# A nanobody against a helical patch of an actinomycete phosphotransferase

An arginine stood at the centre of this mostly helical site on a phosphotransferase from Actinomycetes. Arginine offers a binder two kinds of chemistry: a charged tip for polar partners and a hydrocarbon stem for nonpolar ones. All structures and outcomes here were computed, not measured by experiment.

Target sequence: MWHNDAATTWRIGPASAPLRYLKVARPPGAVLGGALDLAGEARRLRWIGDRLPVPEVLAVGPVPDGAGQWMLTAALPGTHAIAPAHRERPEQTVATLGTALRRFHDTLPVAECPWTWSPAEQAVDHPDHRVRELAATAPAVAPRDRVVCCGDACAPNVLLDAEGHLVGYVDLGDLGVGDRWADLAVALLSLGWNYGHGWDRTYLEAYGIDPDPERISFHQTLHQLT

Starting nanobody: QVKLQESGGGLVQPGGSLRLSCASSVPISSFVVMGWYRQAPGKQRELVAGIFTTGFAIYADSVKGRFTISRDDAKNTVFLQMNSLTTEDTAVYYCNALEIRGGRKTDYWGQGTQVTVSS

Residues were numbered sequentially along each chain, without an antibody numbering scheme. The target's Arg130 formed hydrogen bonds with the binder's Tyr37 and Asn96, and a salt bridge with its Asp107. Nearby, the target's Leu134, Thr221 and Leu225 presented a largely nonpolar surface. Each variant was compared with the reference, meaning the best design so far, initially the starting nanobody. All edits were in the binder.

## CDR2 and the surface around Leu134

The sequence containing p.Val33Pro, p.Phe52Gln and p.Ile58Ala was predicted to bind far more loosely than the reference. Val33 had only grazed the target's Arg130, but Phe52 had rested on Leu134, Thr221 and Leu225, and Ile58 on Arg130, Glu133 and Leu134. The variant could not be placed reliably, so its contacts were unknown. Lost nonpolar surface was a plausible cause, although no single edit could be blamed.

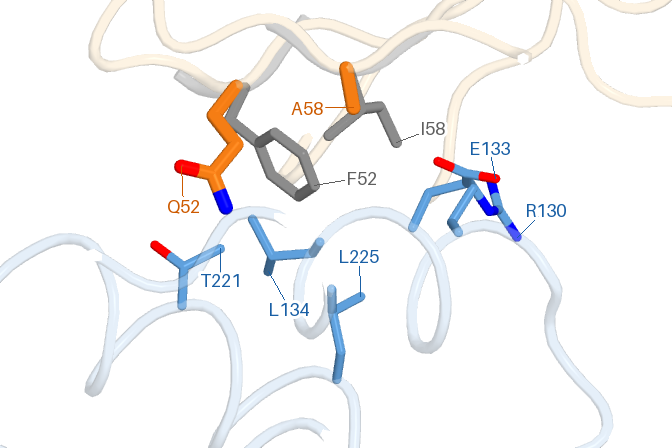
Edits p.Phe52Gln and p.Ile58Ala are laid onto the reference pose near target Arg130, Leu134 and Leu225, with old side chains gray, new ones orange and target residues blue. In every panel, a dashed line is a polar contact in that particular model; the text follows the consensus of the predictions, so the two can differ.

Variant p.Phe52Val behaved as a severely compromised binder in the prediction, with no dependable pose. Valine is hydrophobic but short, and probably could not span the target's Leu134, Thr221 and Leu225 as the ring had.

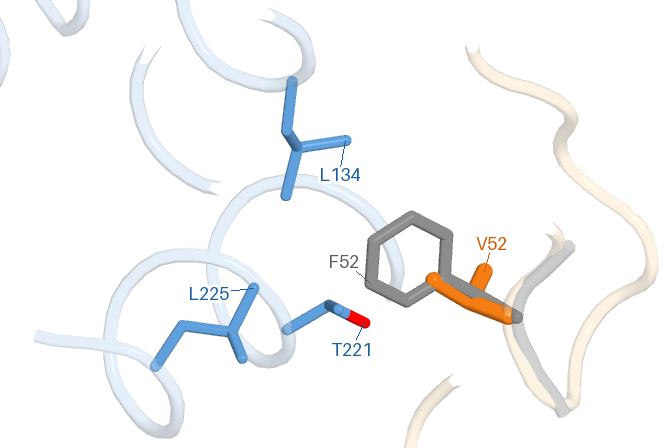
Edit p.Phe52Val is overlaid on the reference pose beside target Leu134, Thr221 and Leu225.

The p.Ile58Val variant lost a great deal of predicted affinity. Isoleucine had lain against the target's Arg130, Glu133 and Leu134, and removing just one methyl group left the binding mode uncertain. That suggested a close fit with little tolerance for shortening.

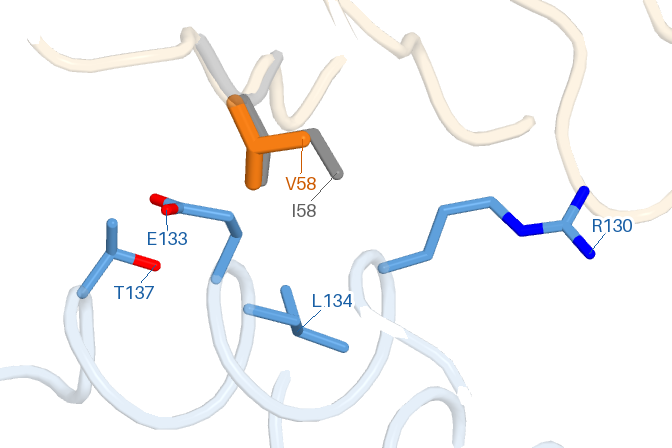
Edit p.Ile58Val is set on the reference pose with target Arg130, Glu133, Leu134 and Thr137.

## CDR3 and its neighbours at Leu225 and Arg130

With p.Lys105Ser, the nanobody was modelled as binding much more loosely. Lys105 had leaned on the target's Leu225 and donated a hydrogen bond to its backbone. Serine was probably too short for either role, though no trustworthy pose was available to confirm this.

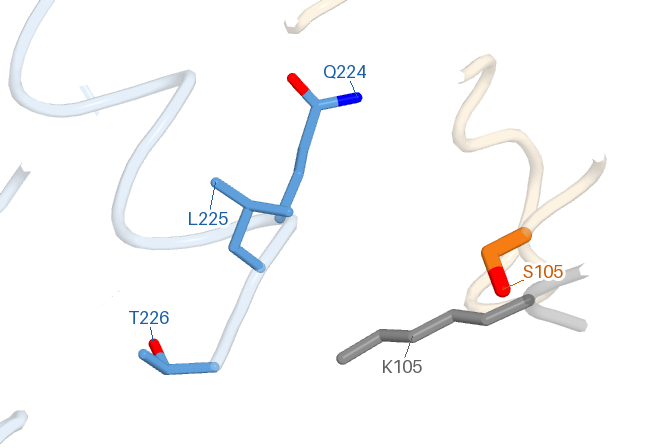
Edit p.Lys105Ser is shown with target Gln224, Leu225 and Thr226.

The variant combining p.Phe52Met, p.Tyr59Lys and p.Leu98Tyr was computed to be a much poorer binder, and its position was unresolved. It gave up the Phe52 ring and put a bulkier residue where Leu98 had met the target's Arg130. Tyr59 had hardly reached the target's Glu133, but any of these edits could have contributed.

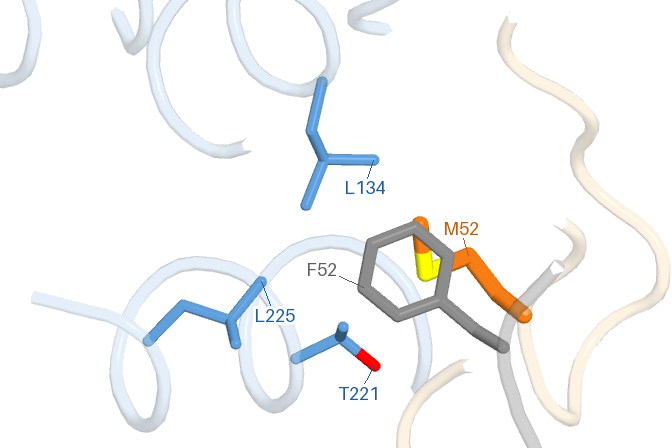
Edit p.Phe52Met appears beside target Leu134, Thr221 and Leu225.

The p.Asn96Asp variant suffered a large drop in predicted affinity. Asn96 had hydrogen-bonded to the target's Arg130, and aspartate, similar in shape, could in principle form a salt bridge there. Yet no convincing complex emerged. Perhaps another acid was costly to bury when the binder's Asp107 already paired with that arginine.

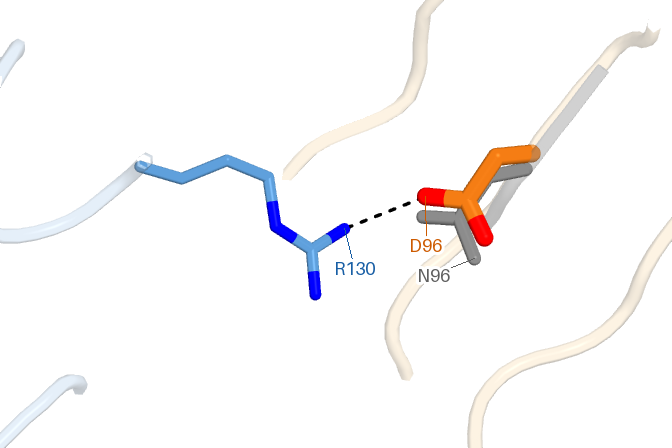
Edit p.Asn96Asp is drawn with target Arg130.

The sequence carrying p.Leu98Asn was expected to hold the target far less tightly. Leucine had supplied a nonpolar wall beside the target's Arg130, which a polar amide would presumably provide poorly. The variant's own contacts could not be established.

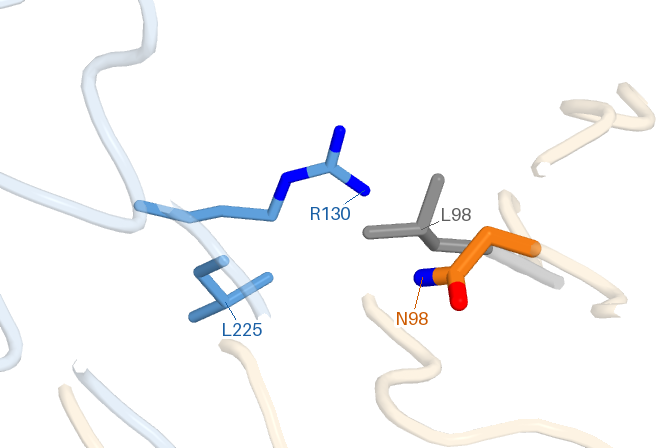
Edit p.Leu98Asn is laid onto the reference pose near target Arg130 and Leu225.

Together, p.Phe56Asn, p.Asn96Gln and p.Lys105His gave a badly weakened binder in the model, again without a reliable placement. Phe56 had merely brushed the target's Leu134, whereas Asn96 and Lys105 had hydrogen-bonded to its Arg130 and Leu225. Longer glutamine and shorter histidine might each have missed the required distance, but their effects were not separable. The starting nanobody remained the reference.

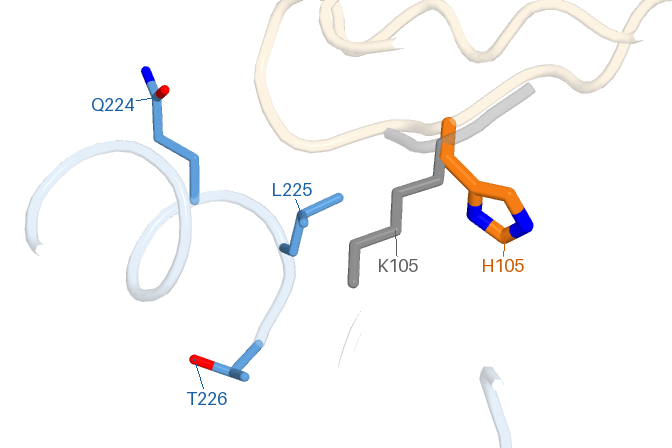
Edit p.Lys105His is superimposed on the reference pose by target Gln224, Leu225 and Thr226.

## The loops facing Ser217 to Leu225

The p.Thr54Pro variant gained predicted affinity and became the reference. Proline sat against the target's Ser217, as threonine had, while the binder's Val32 newly met the target's Leu225. Proline restricts the backbone, so it may have steadied CDR2 in a shape that seated the neighbouring CDR1 better.

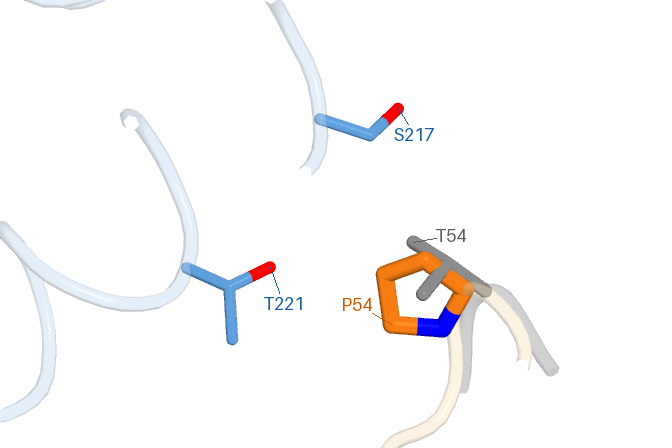
Edit p.Thr54Pro is shown with target Ser217 and Thr221.

Adding p.Phe52Tyr to this reference gave far looser predicted binding. Tyrosine kept the ring's contacts with the target's Leu134, Thr221 and Leu225, and also touched Arg130 and hydrogen-bonded to its backbone. However, the binder's Tyr37 switched its hydrogen bond from Arg130 to the target's His129, and the binder's Leu47 and Ile58 lost contact with Arg130. Accommodating the hydroxyl apparently cost more around the arginine than the new bond repaid.

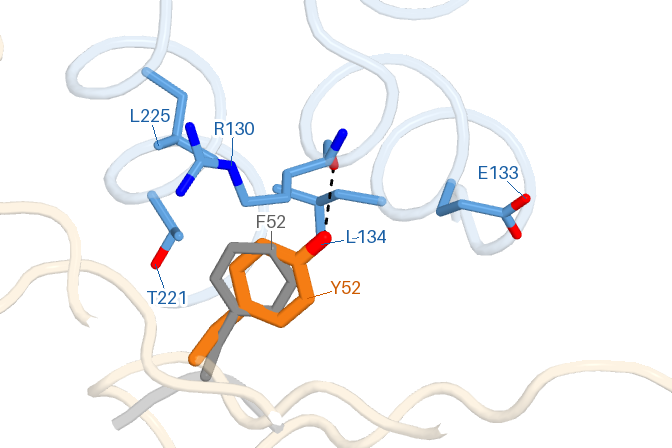
Edit p.Phe52Tyr appears among target Arg130, Glu133, Leu134, Thr221 and Leu225.

The variant with p.Phe52Asn, p.Leu98Tyr and p.Asp107Glu was modelled as a far weaker binder, with no settled pose. It removed the Phe52 ring, enlarged a neighbour of the target's Arg130 and lengthened that arginine's salt-bridge partner. Because these edits came together, tolerance for glutamate alone remained unknown.

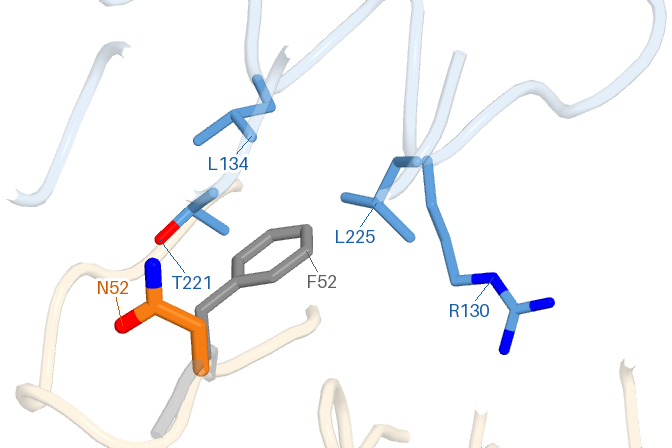
Edit p.Phe52Asn is overlaid on the reference pose with target Arg130, Leu134, Thr221 and Leu225.

The variant bearing p.Val32Ile, p.Phe56Ile and p.Ile100Leu rose in predicted affinity and became the reference, retaining Pro54. Ile32 kept valine's contact with the target's Leu225 and also reached Thr221. In the preceding reference, Phe56 had lain on the target's Ser217 and Phe218; Ile56 instead bridged Leu134, Thr137 and Phe218. Leu100 settled against the target's Gln224 and Leu225, which Ile100 had by then only skimmed. Better-fitting nonpolar shapes probably helped, but the credit belonged to the set.

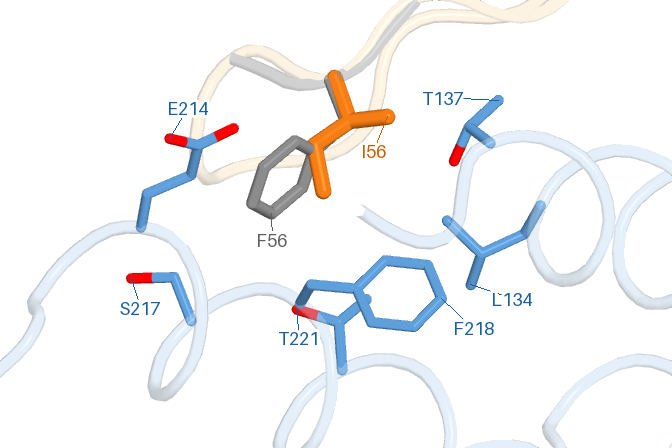
Edit p.Phe56Ile is drawn with target residues including Leu134, Thr137, Ser217 and Phe218.

## Across the site from Leu225 to Glu133

The sequence containing p.Ile32Asn, p.Asn96Tyr and p.Leu98Met was predicted to bind much more weakly, and its orientation was uncertain. Ile32 had covered the target's Thr221 and Leu225, while Asn96 and Leu98 had held its Arg130. A polar group on the nonpolar patch, crowding at the arginine, or both could have been responsible.

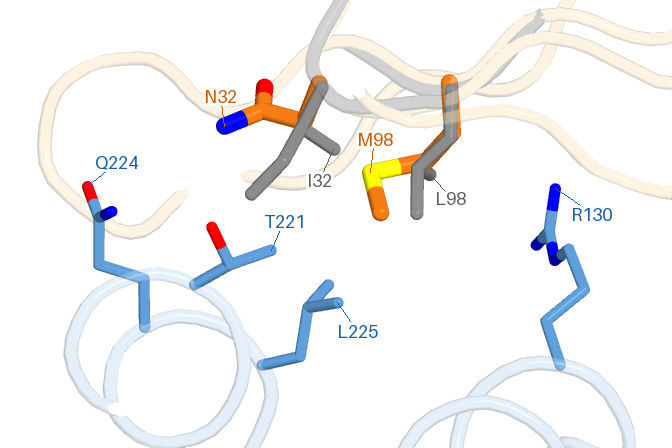
Edits p.Ile32Asn and p.Leu98Met are set on the reference pose near target Arg130, Thr221, Gln224 and Leu225.

Variant p.Tyr59Asp behaved as a greatly impaired binder in the calculation. Both tyrosine and aspartate made only glancing contact with the target's Glu133, so contacts did not explain the result. Repulsion was one possibility, since the binder's Asp61 already lay near that glutamate.

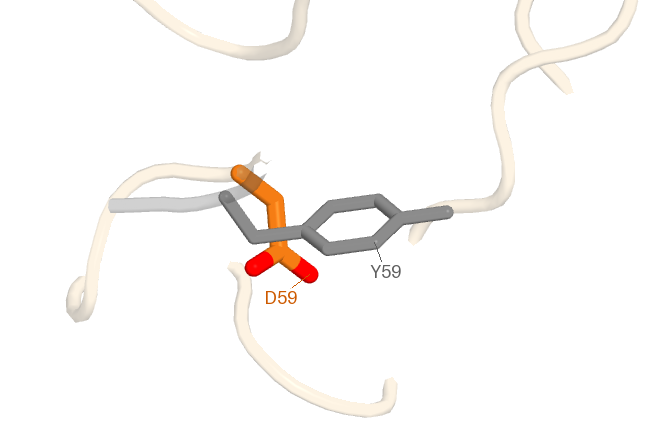
Edit p.Tyr59Asp is shown with no target residue close enough to be drawn.

## The whole interface

The best design carried p.Val32Ile, p.Thr54Pro, p.Phe56Ile and p.Ile100Leu. It was predicted to bind far better than the start, with a confidently modelled interface.

Final nanobody: QVKLQESGGGLVQPGGSLRLSCASSVPISSFIVMGWYRQAPGKQRELVAGIFTPGIAIYADSVKGRFTISRDDAKNTVFLQMNSLTTEDTAVYYCNALELRGGRKTDYWGQGTQVTVSS

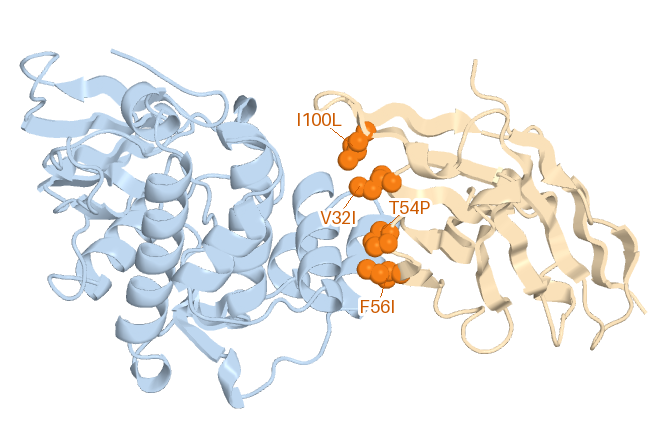
The final complex shows the target in pale blue and the binder in pale orange, with side chains that differ from the start as orange spheres.

The predictions favored enclosing the target's Arg130 with hydrogen bonds from Tyr37 and a neutral Asn96, a salt bridge from Asp107, and nonpolar walls including Ile58 and Leu98. Over the target's Leu134, Thr221 and Leu225, they favored the plain aromatic ring of Phe52, with the long Lys105 reaching the Leu225 backbone. Gains came around this core, from proline at binder position 54 and, as a group, branched nonpolar residues at 32, 56 and 100.

They disfavored shrinking the binder's Phe52 or giving it a hydroxyl, shortening Ile58 or Lys105, making Leu98 polar, and placing aspartate at 59 or 96.